A nanobody against the helical surface of FliJ

The binder covers a helical surface of the flagellar protein FliJ from Alphaproteobacteria, where two stretches of the chain present a hydrophobic patch bordered by polar and charged side chains. Structures and outcomes here are all computed, not measured, with each change judged from a predicted model of the complex.

Target: MKGMGTLIRVQKWKLDEKRRVISDMENLLASFRTQLDKLNHEQVREQEIAAKDPDAGFIYANYAEAAKLRRENLLNSIADSEKRIEVEREEMSEVFQELKKYEISEETRLRLLKELREKRDQEEMDGFSIEMHRRKSSS

Starting nanobody: DVQLQASGGGSVQAGGSLRLSCVASQNISSFSLVGWYRQVPGSQRERVALIYGAATDYAGSVEGRFTISRDNAKNSIYLQMNNLKPEDSAVYYCRASRDIIYWGQGTQVTVSS

Predicted starting complex, target first:
């Protein structure tokens, strides 16, 4: 049906898709880390405001409860993203190894086919030269 | 394989709102990363909003105005777009990722000034 060339193209496409997924995950991880840093900075500022205004304690308590949940979600997503990137890189390495295997096999096949075609072409030329010589000799 | 059908685009005036929908042919709960991208002719697709796990990510240009959500029971991904600006005009594509990336066909959003 489809030959080795098609398998190589499919594997290259898979490799490209894995690279895009990993890139997207790395950008996402960076975004989560930035969001966490912003949350940390925001929380310090809210603590400073509450310390200066004795009537702001209730407002800060509500803020801190929400911030705790946001922090937990960010930390979990960061940890999951880091683990997922590691898994994706391992899978990409597997795809890369399969691609290299197919490329080597195809290179070998093409070289052998070229050698066979060159041998056949040489035999055809030798046959033509032999026939030309025979005709001249028999005259 | 997985098909994504995007809808909900249209023309609105600046300051208006639109809600985009993307329906998947398979259960989307298995997709760890879902989201929306947009593309203006002559440019690359740019990230608009993504969901990964319990966390979301927004492009700075849309933060505070757009809200991404997913409804696994309806196999759907949504983008609520508020306070739309002319620069938000683009074709919006939904995306879902598992082992590879699946794209929807896109839905046009046009915002008049």
């Amino acid at each position: 049906m489809k030959g080795m060339g098609t398998l190589i193209r499919v594997q290259k496409w898979k490799l490209d898709e894995k690279r895009r997924v990993i890139s997207d995950m790395e950008n996402l991880l960076a975004s989560f880390r930035t969001q966490l840093d912003k949350l940390n900075h925001e929380q310090v500022r809210e603590q400073e405001i509450a310390a200066k205004d004795p009537d702001a304690g209730f407002i800060y308590a509500n803020y801190a409860e929400a911030a705790k949940l946001r922090r937990e979600n960010l930390l979990n997503s960061i940890a999951d993203s880091e683990k997922r990137i590691e898994v994706e890189r391992e899978e990409m390495s597997e795809v890369f190894q399969e691609l290299k295997k197919y490329e080597i096999s195809e290179e070998t096949r093409l070289r052998l086919l070229k050698e066979l075609r060159e041998k056949r072409d040489q035999e055809e030329m030798d046959g033509f030269s032999i026939e030309m010589h025979r005709r001249k000799s028999s005259s | 394989d997985v098909q994504l059908q995007a809808s909900g685009g249209g023309s609105v005036q600046a300051g208006g709102s639109l809600r985009l929908s993307c329906v998947a042919s398979q259960n989307i709960s298995s997709f760890s990363l879902v989201g929306w991208y947009r593309q203006v002719p002559g440019s690359q697709r740019e990230r608009v909003a993504l969901i990964y796990g319990a966390a979301t990510d927004y492009a700075g240009s849309v933060e505070g105005r757009f809200t991404i959500s997913r409804d696994n029971a309806k196999n759907s991904i949504y983008l609520q777009m508020n306070n739309l600006k002319p620069e938000d005009s683009a074709v919006y594509y939904c995306r879902a990722s598992r082992d590879i990336i699946y794209w929807g066909q896109g839905t046009q959003v046009t915002v008049s000034s």

Numbering is sequential along each chain, without an antibody scheme. The nanobody's CDR2 lies over target Met25, Leu28 and Phe32, while CDR3 reaches target Trp13, Glu17, Arg20, Val21 and Asp24. Each mutant is compared with the parent sequence, the best design up to that point.

1. A55T + R95P + I101L is predicted to weaken binding greatly. In the parent, binder Ala55 rests on target Phe32, Arg95 forms a salt bridge with target Asp24, and Ile101 lies against target Arg20 and Val21. The mutant has no reliable pose. Proline cannot make that salt bridge and constrains the backbone, a plausible cause, though the three replacements cannot be separated.

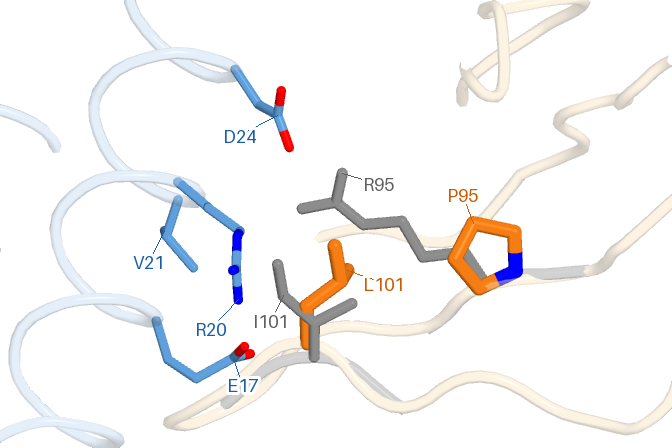
I101L and R95P on the parent's pose near target Glu17, Arg20, Val21 and Asp24, with old side chains gray, new ones orange and target residues blue. Dashes in these pictures mark polar contacts in a single prediction; the text goes by what most predictions agree on, which may be fewer bonds.

2. With D57M, predicted affinity is much lower. Binder Asp57, in CDR2, packs against target Leu28 and hydrogen-bonds to Ser31. Methionine is longer and a poor hydrogen-bond partner, which may be why the model no longer settles on a complex.

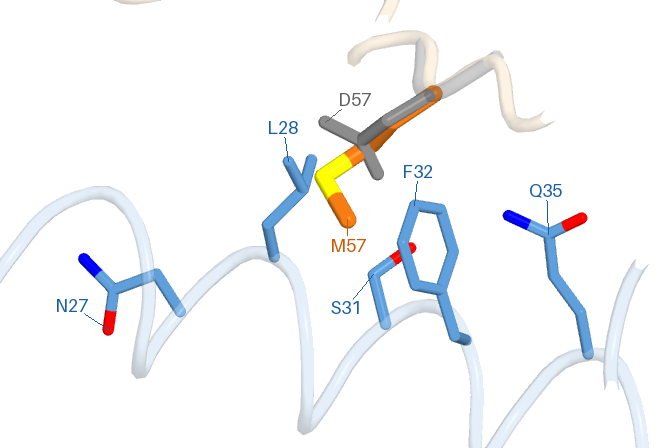
D57M overlaid on the parent's pose beside target Leu28, Ser31 and Gln35.

3. For D57K + I100L + I101K, the modelled interface deteriorates. Lysine reverses the charge facing target Ser31, while the CDR3 replacements alter side chains that pack on target Trp13 and Glu17 (position 100) and Arg20 and Val21 (position 101). The placement is too uncertain to show which matters.

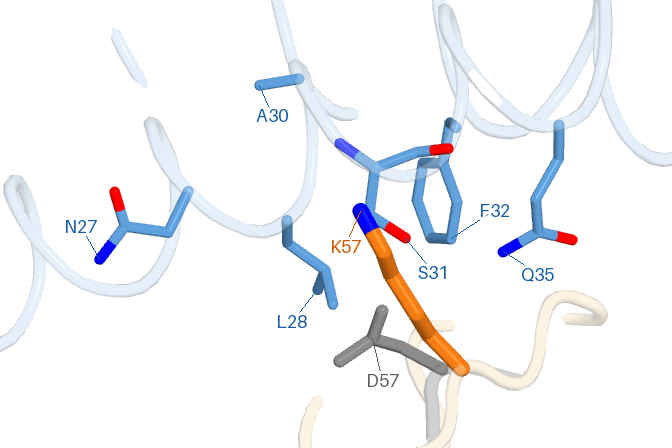
D57K on the parent's pose, with target Leu28, Ser31 and Gln35.

4. Y52T is predicted to weaken binding sharply. Binder Tyr52 spans both stretches of the target, touching Met25, Leu28, Phe32, Asp80 and Ser81 and hydrogen-bonding to Asp80. No dependable pose remains, probably because threonine is too short to fill the ring's space.

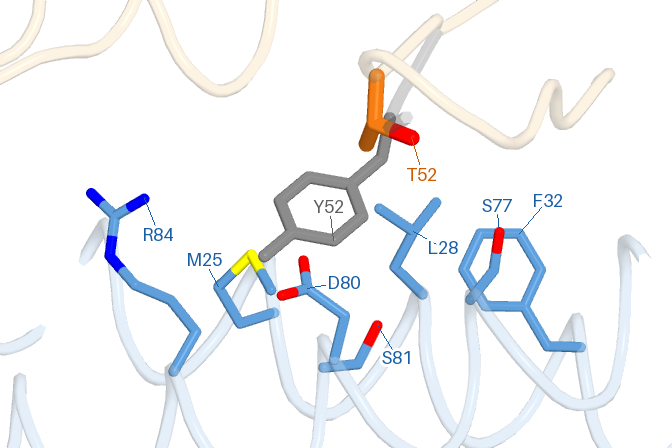
Y52T superimposed on the parent's pose among target Met25, Leu28, Phe32 and Asp80.

5. A55F + T56F + I100W gives a far lower predicted affinity. Binder Ala55 sits against target Phe32, the Thr56 backbone bonds to target Gln35, and Ile100 packs on target Trp13 and Glu17. Three large rings may crowd these sites, but without a convincing pose that remains a guess.

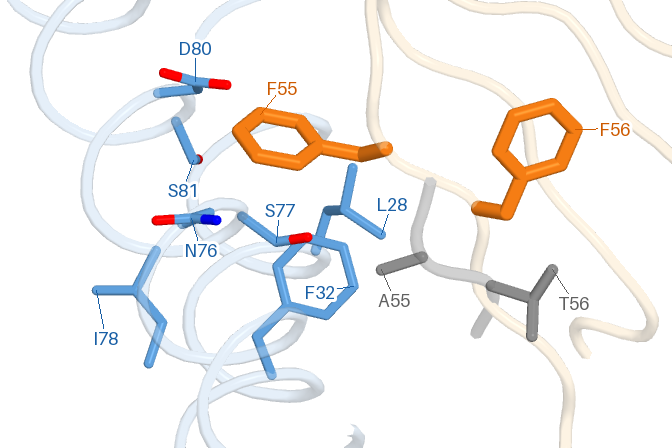
A55F and T56F near target Leu28, Phe32 and Ser77.

6. The modelled interface deteriorates severely with D99Y. Binder Asp99, in CDR3, only grazes target Lys18, yet the mutant cannot be placed with confidence. So slight a contact does not explain the result; the aspartate may instead support the loop's shape or charge balance.

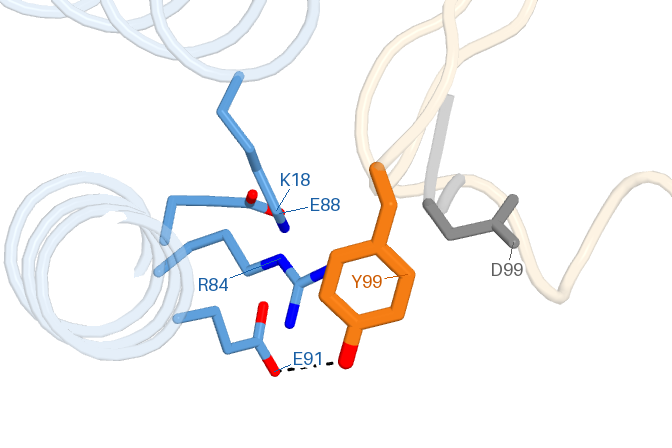
D99Y with target Lys18, Arg84 and Glu88.

7. I101R is predicted to strengthen binding greatly. Like isoleucine, the binder's arginine packs on target Arg20 and Val21 and makes a backbone hydrogen bond to Glu17, but it adds a salt bridge to Glu17. That pairing appears to outweigh the like charge of nearby Arg20. Elsewhere, binder Ala55 gains a backbone hydrogen bond to target Ser77, and binder Ser32 loses its bond to target Arg84. This mutant becomes the parent sequence.

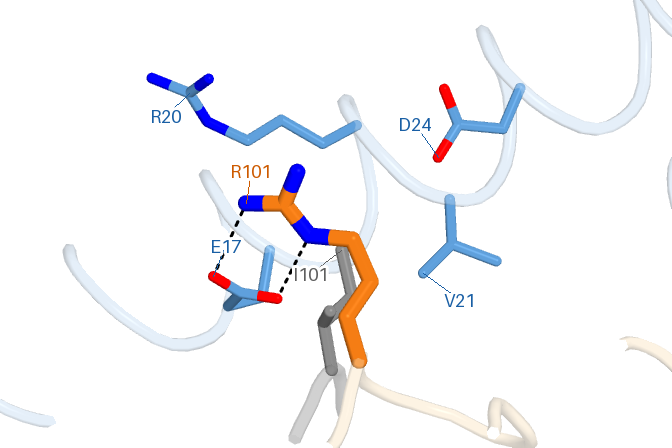
I101R beside target Glu17, Arg20 and Val21.

8. Predicted affinity is much lower for I100T. Isoleucine packs on target Trp13 and Glu17, whereas the smaller, more polar threonine holds no lasting contact. Binder Arg95 also stops packing on target Asp24, and Arg101 loses its backbone bond to Glu17, suggesting that Ile100 helps seat the whole CDR3.

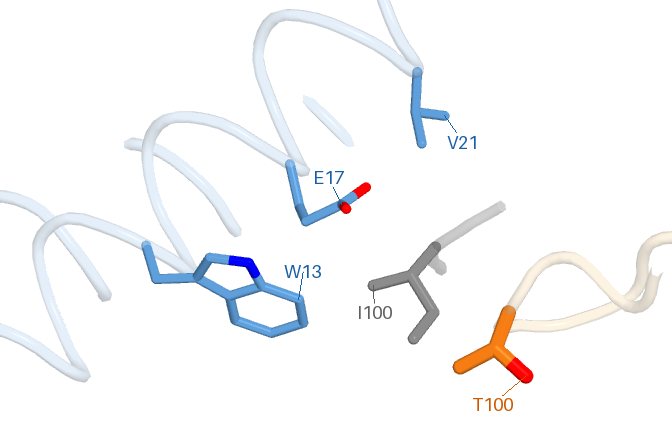
I100T with target Trp13, Glu17 and Val21.

9. D57L is predicted to weaken binding substantially. Leucine is close to aspartate in shape and might suit target Leu28, but it cannot hydrogen-bond to target Ser31, and no trustworthy pose emerges. As with methionine, hydrophobic contact seems a poor substitute for the carboxylate.

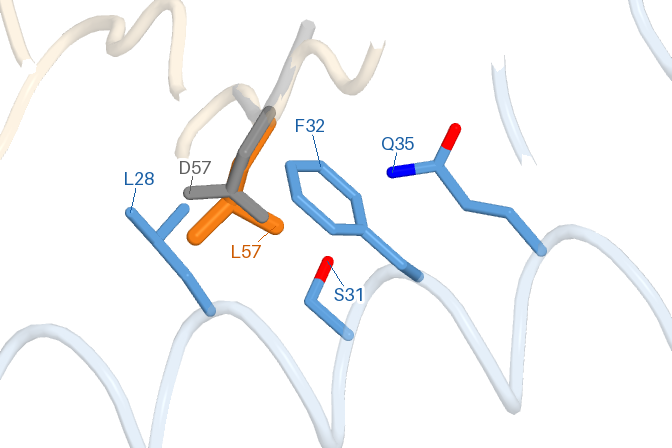
D57L placed on the parent's pose next to target Leu28 and Ser31.

10. D57S makes the modelled interface deteriorate badly. Serine could still hydrogen-bond to target Ser31, but it is uncharged and offers less surface to Leu28. The complex is again poorly defined, so this position seems to need more than polarity alone.

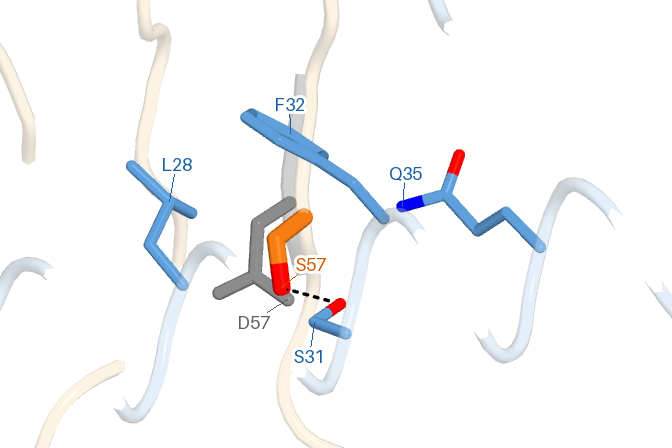
D57S facing target Leu28, Ser31 and Gln35.

11. With Y52L, predicted affinity is lower. Leucine still packs on target Met25, Phe32 and Ser81 and picks up Leu28. However, it loses tyrosine's packing on Ser77 and Asp80, its backbone hydrogen bond to Ser77 and its bond to the Asp80 backbone. It apparently covers the hydrophobic side of the site while giving up much of the polar side.

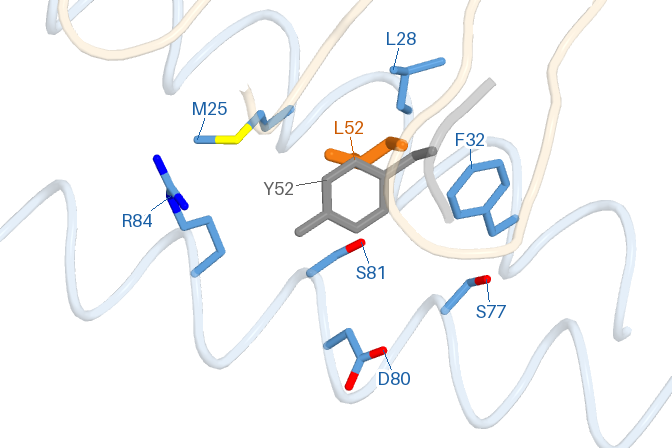
Y52L among target Met25, Leu28, Phe32, Ser77 and Asp80.

12. Y52F is predicted to weaken binding. The ring keeps most of its packing, trading target Ser77 for Leu28, and the backbone bond to Ser77 survives. The hydrogen bond to the target Asp80 backbone goes with the hydroxyl, and binder Arg95 no longer packs on target Asp24. Either loss may contribute.

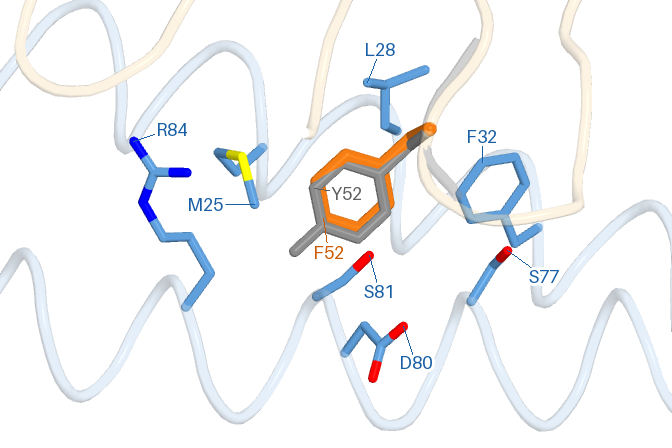
Y52F with target Met25, Phe32, Ser77 and Asp80.

13. A54G + I100T + R101I yields a much lower predicted affinity. Glycine removes the methyl group resting on target Asn73, isoleucine gives up the salt bridge to target Glu17, and no clear pose survives. Both CDR3 replacements are unfavorable individually, as mutants 7 and 8 show, so glycine's effect is unknown.

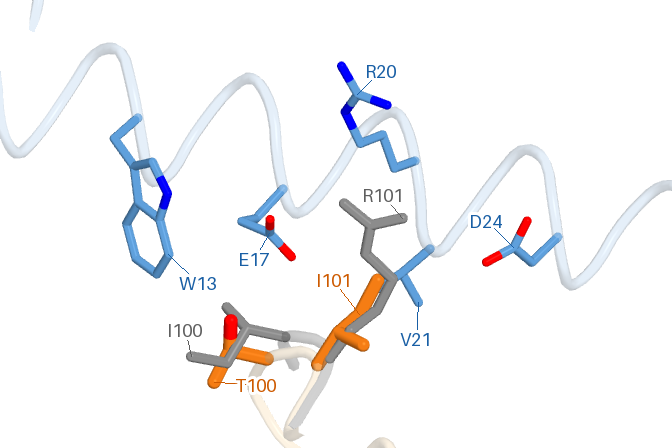
R101I and I100T on the parent's pose, near target Trp13, Glu17, Arg20 and Val21.

14. Under Y52T + D99R + R101N, the modelled interface deteriorates drastically. The mutant lacks the ring over target Met25 and Phe32 and the positive charge paired with Glu17, and it reverses the charge of binder Asp99, which brushes target Lys18, Val21, Arg84 and Glu88. Its position is unresolved, and Y52T alone could account for that.

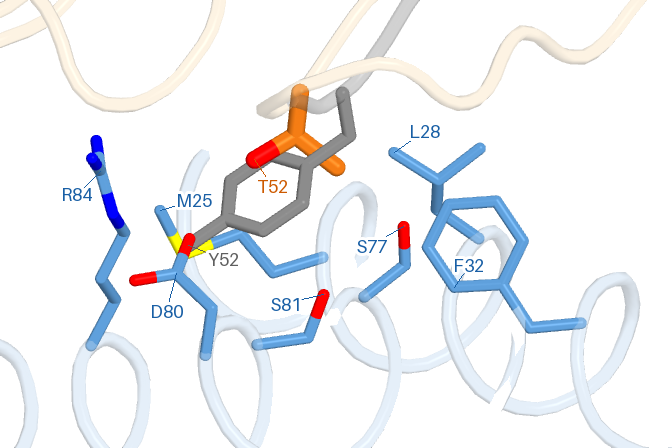
Y52T amid target Met25, Phe32, Ser77 and Asp80.

15. For L33Y + L50V + A54L, predicted affinity is higher. In CDR1, binder Tyr33 keeps leucine's contact with target Leu28 and extends to Met25. In CDR2, Val50 stays on Leu28 and Leu54 on target Asn73. Binder Asp57 gains a hydrogen bond to target Gln35, while Tyr52 loses its bond to the Asp80 backbone. Broader cover of the hydrophobic patch may explain the gain, though no replacement is isolated. All three enter the parent sequence.

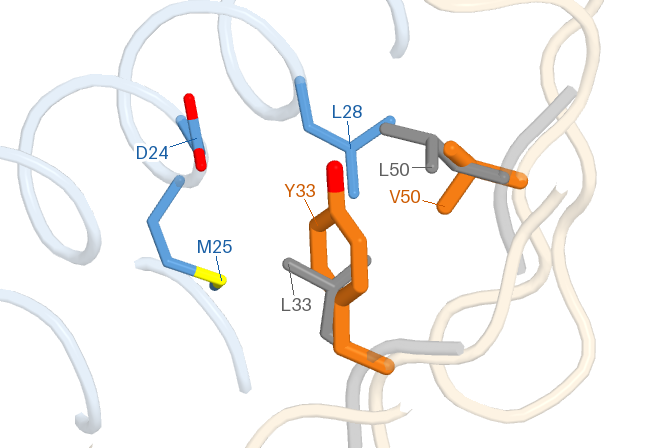
L33Y and L50V beside target Asp24, Met25 and Leu28.

16. Y52F, now on this parent, is predicted to weaken binding. Phenylalanine retains the backbone bond to target Ser77 and all the packing except that on Ser77. Since tyrosine here already lacks the Asp80 hydrogen bond, that bond cannot be its whole advantage, and the contacts explain the difference only partly.

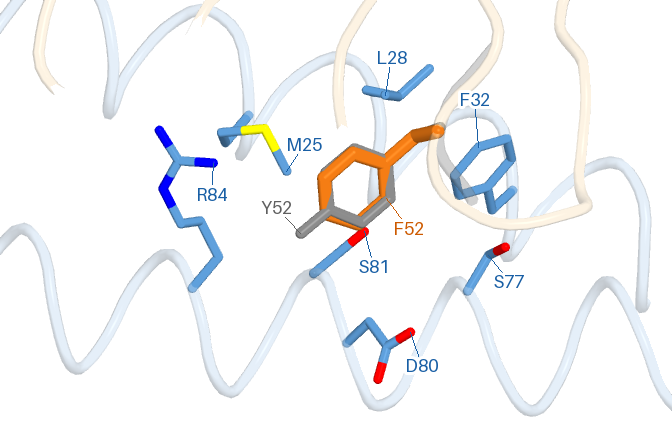
Y52F surrounded by target Met25, Leu28, Phe32, Ser77 and Asp80.

17. Y33D + L54F + D57S leaves predicted affinity lower. Binder Asp33 touches target Leu28 but not Met25, and Phe54 remains on target Asn73. Ser57 keeps the hydrogen bond to target Ser31 but loses Gln35 and Leu28. Packing also lapses between binder Tyr52, Ala55 and Arg95 and target Leu28, Leu74 and Asp24, respectively. Thinner cover of the hydrophobic patch is a likely cause, though the replacements are confounded.

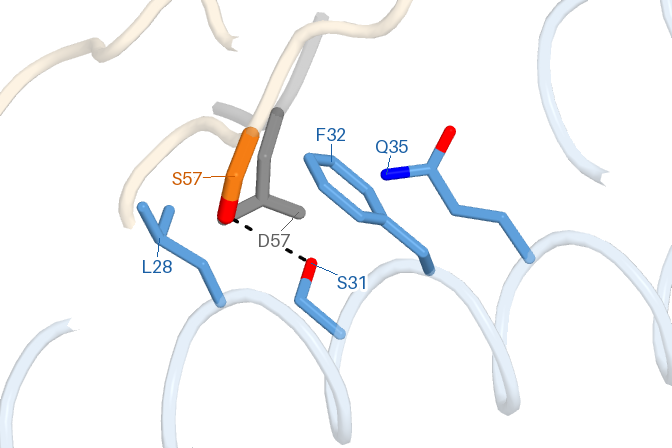
D57S near target Leu28, Ser31 and Gln35.

The best design is mutant 15, which carries L33Y + L50V + A54L + I101R. Its interface is confidently modelled, and its predicted affinity is far higher than that of the starting nanobody.

Final sequence: DVQLQASGGGSVQAGGSLRLSCVASQNISSFSYVGWYRQVPGSQRERVAVIYGLATDYAGSVEGRFTISRDNAKNSIYLQMNNLKPEDSAVYYCRASRDIRYWGQGTQVTVSS

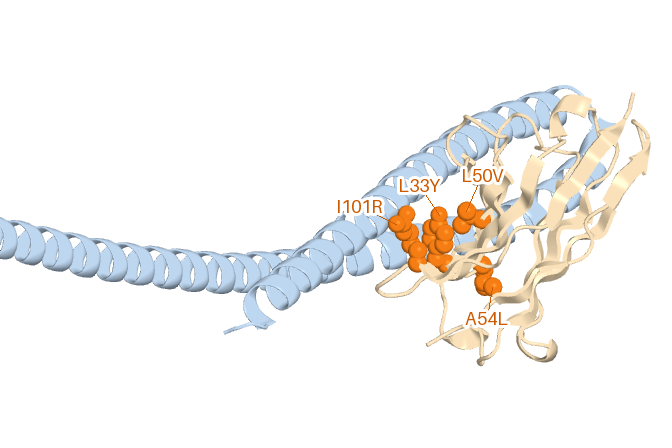
The final complex, with the target pale blue, the binder pale orange and side chains that differ from the start as orange spheres.

Against this target, the predictions favor a well-covered hydrophobic patch with specific polar partners around it. Binder position 52 does best as tyrosine, reaching from target Met25, Leu28 and Phe32 across to Ser77, Asp80 and Ser81. Tyr33, Val50 and Leu54 are favored as a set. Position 57 prefers aspartate, which touches target Leu28 while bonding to Ser31 and Gln35. In CDR3, the models favor isoleucine at 100 against target Trp13 and arginine at 101 paired with Glu17. They also retain Arg95 opposite target Asp24, although it is never changed alone.

The predictions argue against shrinking Tyr52 or removing its hydroxyl, putting methionine, leucine or serine at 57, placing threonine at 100, and adding several bulky rings at once. Asp99 also appears best kept, despite how little of the target it touches.